The starting design is a helical minibinder of 83 residues that lies across the β-strands of its target, the 3-hydroxyacyl-ACP dehydratase FabZ of Buchnera aphidicola. All structures here are models, so every effect on binding is a prediction and not a measurement.

Target sequence: MYENNIFDLDFIFNALHHRYPFLLVDRIIKFEKDNFIISIKNVTINEYYFQGHFPIKKIVPGILLIESIAQTAGIFLFQNNISQKCAKKYYLSSIHKAQFKKPVIPGDQMIIKVILDQFFKNFYKFNALIKVDNNIVCKSIITCTNF

Starting binder sequence: SPMTLEEMKARLRGAAGGPQEEKVEAVREVLRSLREQLESLSDDDDDLDSGPRVIARRASSVMHELFGDDPEIEALVLDYLAS

Here is the predicted structure of the unmutated complex.
């Protein structure tokens, strides 16, 4: 079951400790418990990493695409496990696969889909993809865990 | 042929009260079938509710329910998840 009307910026700030300049999710547009989450990150010319990556050609570093996926997975786990009484912190424990199919540039809107494939205890394995203009730019398989 | 979700549940639940070797075998059989089904999905498949993904989530829940406190099963499943 999906409810799509409560995922504002305050929700993201409650779900993640990350802040500027390392908060890489702008909006949550869909969440299904025990299933998946879809987020948005808008890429602007003002992103701090474009100063160095690269002075002559602005391309989002591939590892920051993975970071956006991991932050989206963290928001999924926060909301998925909200009925538990303790505040859990989740971190990226493994990257099993990362494919970077097209560069992401200023003006792109990343649609980030993170799907829970399997879990056991506090380990959660996700399949993820990022689309820009309906083209896949990144695919990944990651595992997240908590303390 | 790959296991259905009901076959996976039956296999896991049938093993849960038995000897440790049967628990380990049941989990290995389920994990093998899940890997097979998930690996059959296309790279372009973005259907978030595809049958294999639903089966994997549900089977994971059953394995956690039955064997979450079993250290040998934990090691087995974590090794599978790490692959």
């Amino acid at each position: 079951m999906y409810e799509n009307n409560i995922f504002d910026l305050d929700f993201i700030f409650n779900a993640l400790h990350h802040r500027y300049p390392f908060l890489l999710v702008d909006r949550i547009i869909k969440f299904e418990k025990d299933n998946f989450i879809i987020s948005i990150k808008n890429v602007t010319i003002n992103e701090y990493y474009f100063q160095g990556h690269f002075p002559i050609k602005k391309i989002v570093p591939g590892i920051l695409l993975i970071e956006s996926i991991a932050q989206t997975a963290g928001i999924f786990l926060f909301q998925n496990n909200i009925s538990q009484k303790c505040a859990k912190k989740y971190y990226l424990s493994s990257i099993h696969k990362a494919q970077f199919k097209k560069p992401v540039i200023p003006g792109d809107q990343m649609i980030i889909k993170v799907i829970l494939d399997q879990f056991f205890k506090n380990f959660y394995k996700f399949n993820a993809l990022i689309k820009v203009d309906n083209n896949i730019v990144c695919k990944s398989i990651i595992t997240c865990t908590n303390f | 042929s790959p296991m259905t979700l009901e076959e996976m549940k039956a296999r896991l639940r049938g093993a849960a009260g038995g000897p440790q070797e049967e628990k380990v075998e049941a989990v290995r059989e389920v994990l093998r079938s899940l890997r097979e089904q998930l690996e059959s999905l296309s790279d372009d498949d973005d259907d978030l509710d595809s049958g294999p993904r639903v089966i994997a989530r549900r089977a994971s829940s059953v394995m956690h329910e039955l064997f979450g406190d079993d250290p040998e099963i934990e090691a087995l499943v974590l090794d599978y998840l790490a692959s």

Helices 3 and 4 of the binder gather around target F119, F120 and F123, while helix 2 reaches target Q118. An acidic binder loop meets target K113, K131 and K139 and sets L48 against target F36 and I115. Below, mutations always refer to the binder, and each mutant is built on and compared with the running best, initially the starting design.

The first mutant combines R57M, F67L and I73L. In helix 3, R57 hydrogen bonds to target N35 and the backbone of target L116, whereas F67 and I73 only graze target F120. The mutant is a poorer predicted binder, with no reliable docked position. Methionine cannot replace the hydrogen bonds of arginine, a plausible cause, although the other mutations may contribute.

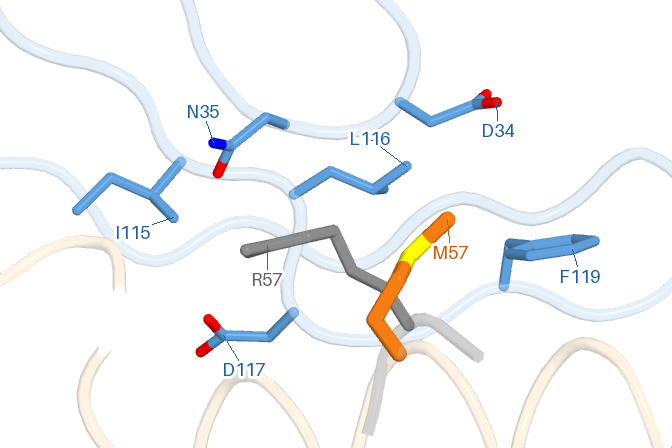
R57M near target N35 and L116, with the old side chain in gray, the new one in orange and target residues in blue. Here and below, any dashes link polar atoms that lie close in one sampled model; the description keeps to bonds found in a majority of the models.

H64V and Y80H come next. H64, in helix 3, rests on target F120 and K121 and bonds to the latter's backbone; Y80, in helix 4, packs against and hydrogen bonds to target Q118. The pair is computed to be favorable and enters the running best. V64 packs on target F119 and F120, and the smaller H80 keeps the bond to target Q118. Valine may suit the aromatic patch, but the two effects cannot be separated.

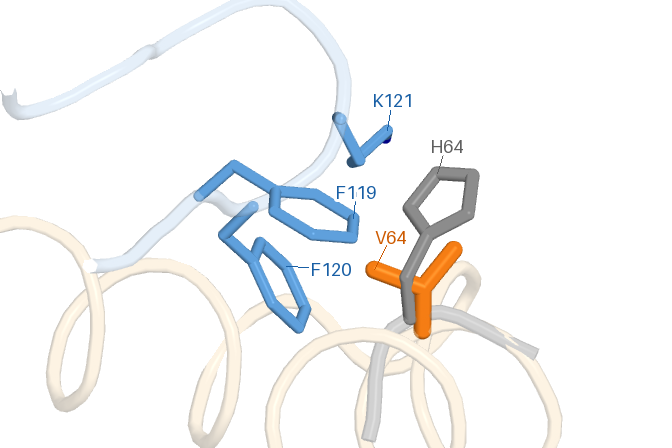
H64V beside target F119, F120 and K121.

A56S alters a helix 3 residue that skims target D117 and Q118. Predicted binding is about the same, and alanine stays. The serine hydroxyl bonds to the backbone of target D117, perhaps only repaying the cost of leaving water.

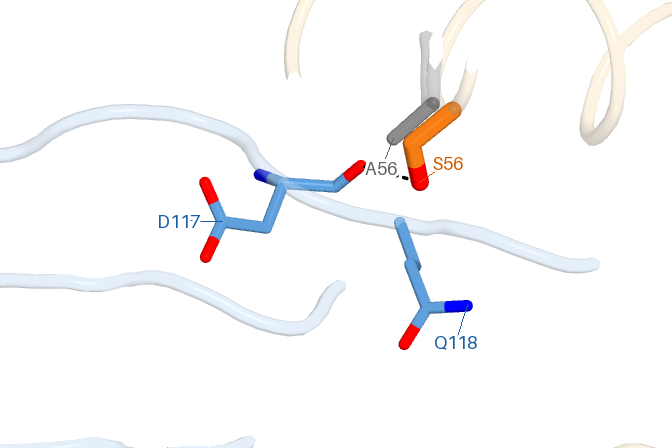
A56S beside target D117 and Q118.

D49Y, S61A and L76I are tested together. In the running best, loop residue D49 lies near the like-charged target E32, S61 brushes target F119, and L76 has no lasting contact. This mutant is more likely to bind, by the model, and all three mutations are carried forward. Y49 packs against target E32 and hydrogen bonds to it, A61 and I76 add no contacts, and binder L78 now reaches target F120. Replacing repulsion with a hydrogen bond is the likeliest explanation, though D49Y is not tested alone.

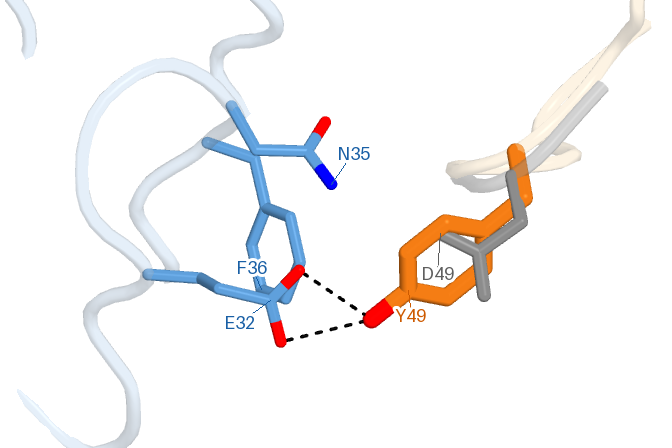
D49Y with target E32, N35 and F36.

T4S changes a residue near the binder's N-terminus that has no steady contact with the target. It is computed to be neutral and is not kept. Serine makes no contact either. Binder L78 slips off target F120, suggesting that this contact is marginal.

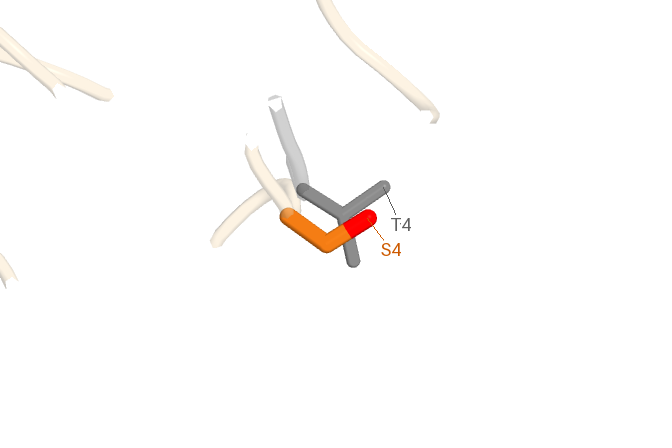
T4S, with no target residue close enough to draw.

The next mutant carries L38F and L81S. L38, in helix 2, packs on target D117 and Q118. L81, in helix 4, nestles among target Q118, F119, F123 and K125, and its backbone bonds to target H96 and K125. The mutant is a much poorer predicted binder. F38 retains only target D117; S81 finds a hydrogen bond to target T143 but packs only on target F123. Binder H80 also loses its bond to target Q118. Serine probably leaves the leucine's niche underfilled, though either mutation could be responsible.

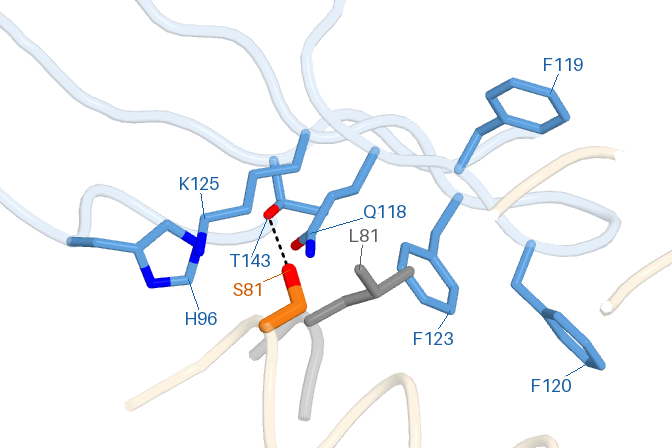
L81S among target Q118, F119, F123, K125 and T143.

L38M is paired with V64I, changing the leucine on target D117 and Q118 and the valine on target F119 and F120. Although both are conservative, the combination is computed to be strongly unfavorable. M38 loses target Q118, while I64 touches the same rings as valine. The lost packing may matter, but the contacts do not account for so large a drop.

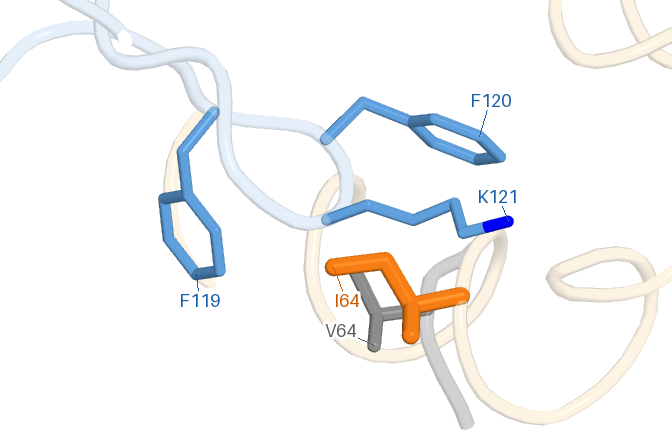
V64I beside target F119, F120 and K121.

D43E, R53A and L78F span the interface. Loop residue D43 pairs with target K97 and bonds through its backbone to target K139; R53, in helix 3, forms a salt bridge with target D117 and packs on target N127; L78 lies on target F120 and F123. By the model, this mutant is far less likely to bind. E43 and A53 make only glancing contacts, F78 keeps only target F123, and binder Y49 leaves target E32. Losing both salt bridges probably contributes.

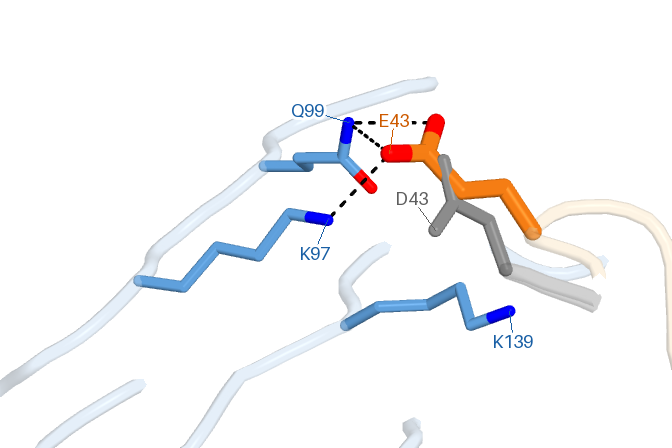
D43E near target K97, Q99 and K139.

R53T and S60W both fall in helix 3, where R53 pairs with target D117 and S60 sits against target F119, bonding to its backbone. The result is a far poorer predicted binder that cannot be placed confidently on the target. Threonine lacks the charge for a salt bridge, and tryptophan may be too bulky so close to the strand.

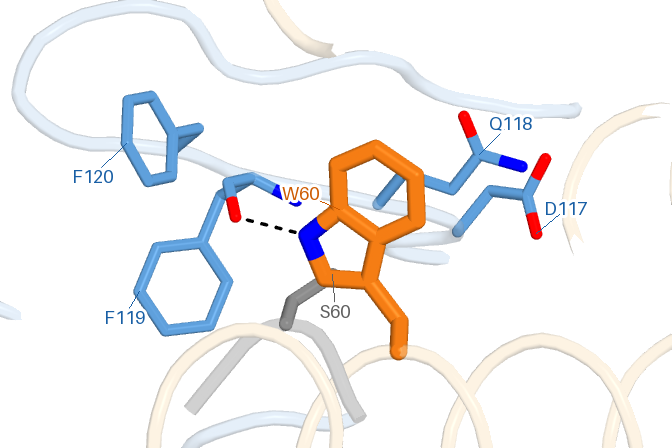
S60W near target D117, Q118, F119 and F120.

A61S restores the original serine at a position that brushes target F119. The mutant is about as likely to bind, by the model, so A61 remains. Serine makes the same faint contact, which suggests that the earlier gain owed little to S61A.

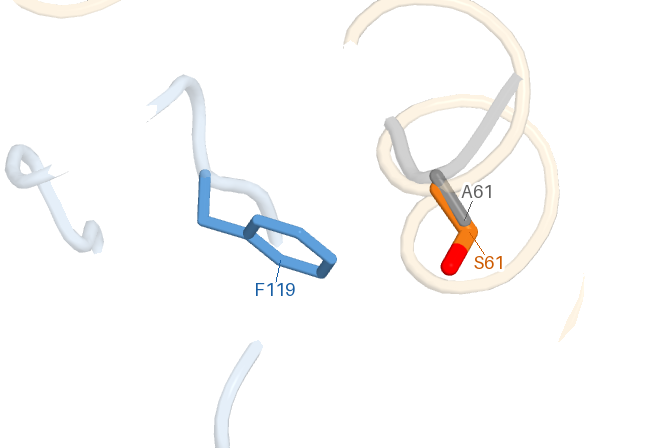
A61S beside target F119.

L34F and L81T change a helix 2 residue at the fringe of target Q118 and the leucine among target Q118, F119, F123 and K125. Together they are computed to be highly unfavorable. F34 now packs on target Q118, but binder L38 and H80 lose their hold on it, and T81 reaches neither target Q118 nor F119. As with serine, a short polar residue at 81 may fill too little space; crowding by F34 is also possible.

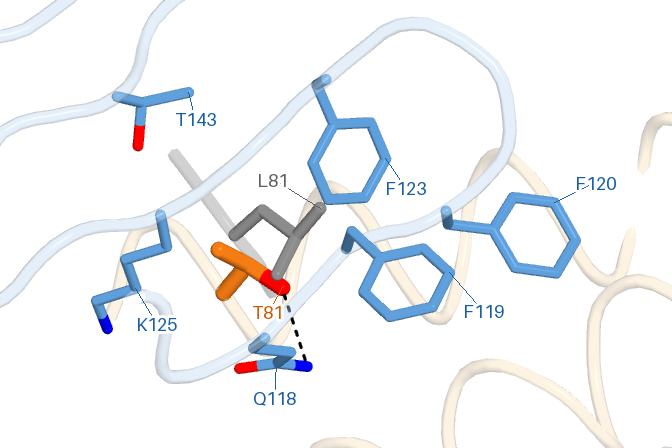
L81T among target Q118, F119, F123 and K125.

L48D and V64D put charges in place of the loop leucine on target F36 and I115 and the valine on target F119 and F120. Predicted binding is essentially unchanged, and neither is kept. D48 retains the packing and gains a salt bridge with target K113, though it approaches the like-charged target E32. D64 trades aromatic contacts for a bond to the backbone of target K121. Gains and losses may cancel.

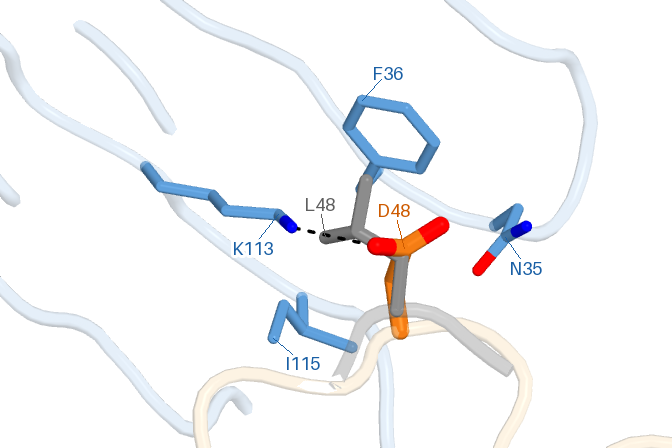
L48D with target F36, K113 and I115.

L48P alone changes the same leucine on target F36 and I115. This mutant is a better predicted binder and becomes the running best. Proline keeps both contacts and adds target K113, to which the backbone of binder D46 now bonds. Those additions also appeared with aspartate, but proline brings no charge near target E32, and its ring may steady the loop.

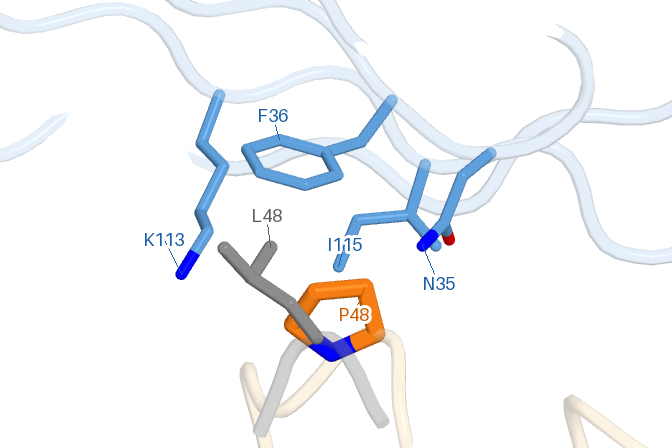
L48P with target F36, K113 and I115.

R53E, R57A and I73Y form the next mutant. R53 packs on target I115 and pairs with target D117; R57 bonds to target N35 and the backbones of target D34 and L116; I73 grazes target F120. The set is computed to be strongly unfavorable, and no dependable pose emerges. Glutamate would be expected to repel target D117, and alanine removes the side chain bonds of R57.

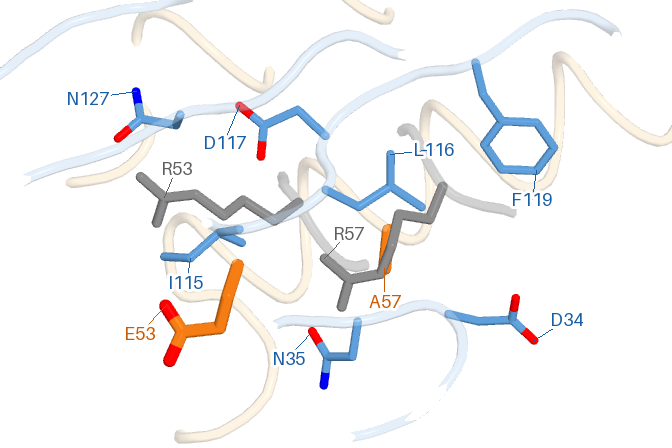
R57A and R53E laid onto the earlier design's pose, near target D34, N35, L116 and D117.

R53K changes only the arginine on target I115 and D117, preserving its charge. The mutant is less likely to bind, by the model. Lysine hardly reaches either residue, so the length and broad guanidinium group of arginine appear to matter beyond charge alone.

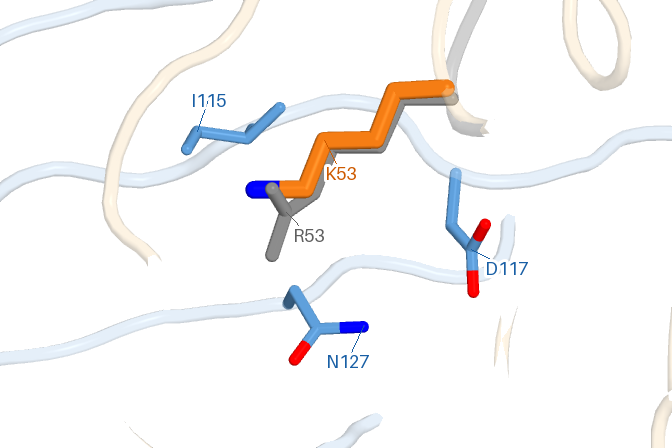
R53K near target I115, D117 and N127.

L38M returns, now with E74D. L38 packs on target Q118, and E74, in helix 4, lies on target F120 and pairs with target K121. This mutant is a poorer predicted binder. D74 preserves both interactions, while M38 again contacts target D117 without Q118. That recurring loss points to L38M, without isolating it.

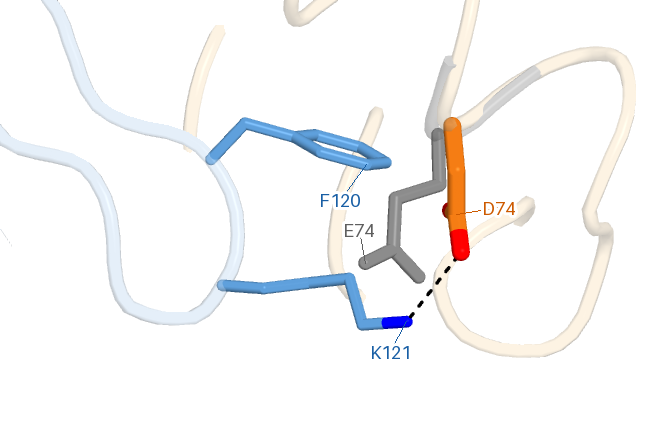
E74D beside target F120 and K121.

L31K, M63Y and I73S alter a leucine at the edge of target Q118, a helix 3 methionine packed on target F120, and an isoleucine skirting the same ring. By the model, binding is much less likely, and the binder's placement is uncertain. Tyrosine may fit less readily than flexible methionine, and the two polar replacements could weaken the binder's own core.

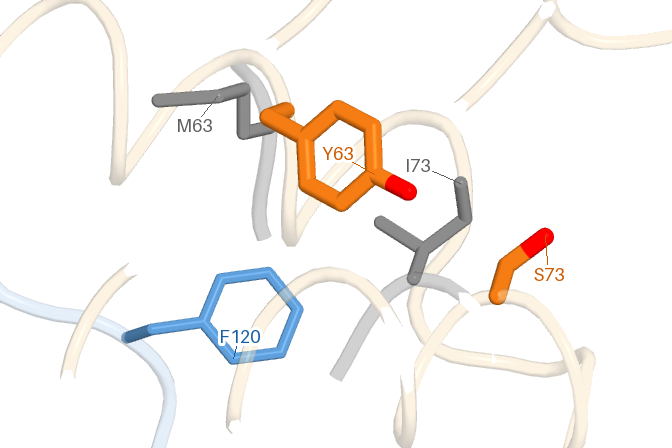
M63Y and I73S laid onto the earlier design's pose, beside target F120.

R53N puts a short, neutral amide in place of the arginine on target I115 and D117. It is computed to be unfavorable. Asparagine, like lysine, keeps only faint contact with them, and a new salt bridge from binder D43 to target K101 apparently fails to compensate.

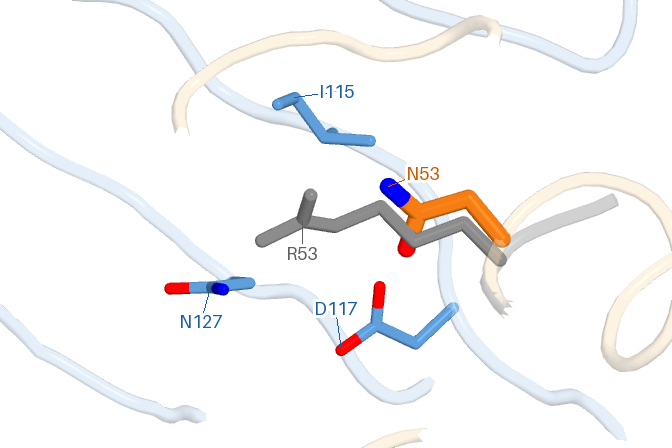
R53N near target I115, D117 and N127.

R53F and E74W replace the binder's partners for target D117 and K121 with aromatic residues. The mutant is a much poorer predicted binder. F53 packs on target I115 and N127, and W74 on target F120 and K121, but both original salt bridges are gone. Binder D69 takes up target K121, while binder L81 loses some of its contacts. Aromatic packing seems a poor exchange for these charge pairs.

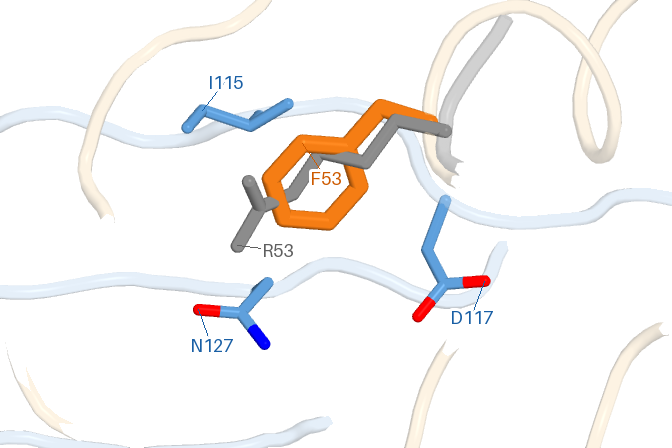
R53F near target I115, D117 and N127.

The best design overall is the L48P mutant, which also carries D49Y, S61A, H64V, L76I and Y80H. It has a confidently modeled interface and is a far better predicted binder than the starting design.

Final binder sequence: SPMTLEEMKARLRGAAGGPQEEKVEAVREVLRSLREQLESLSDDDDDPYSGPRVIARRASAVMVELFGDDPEIEAIVLDHLAS

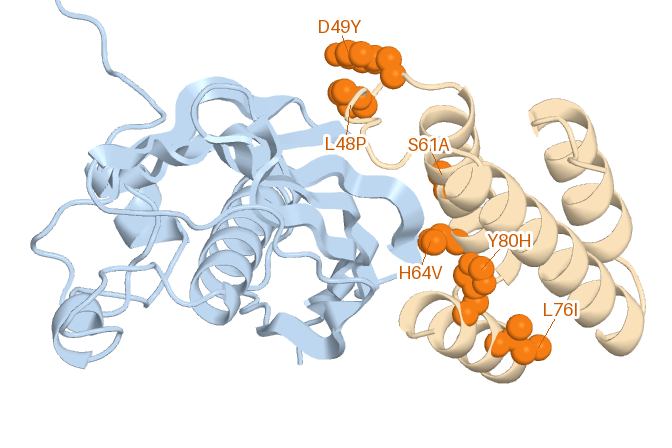
The final complex, with the target in pale blue, the binder in pale orange and side chains that differ from the start as orange spheres.

The predictions favor a binder that covers target F119, F120 and F123 with nonpolar side chains, here M63, V64, V77, L78 and L81, and surrounds target Q118 with L38, L81 and a hydrogen bonding residue at 80. Polar anchors flank this patch: arginine at 53 for target D117, the best supported requirement; arginine at 57 for target N35 and the nearby backbone; a small serine at 60; and an acid at 74 for target K121. In the loop, they favor proline at 48 on target F36 and I115, tyrosine at 49 beside target E32, and aspartates at 43 and 46 facing the target's lysines. They argue against replacing R53, even with lysine. Less certainly, because these mutations come in combinations, they also argue against losing R57, replacing L38, adding bulk at 60 or 63, or putting short polar residues at 81.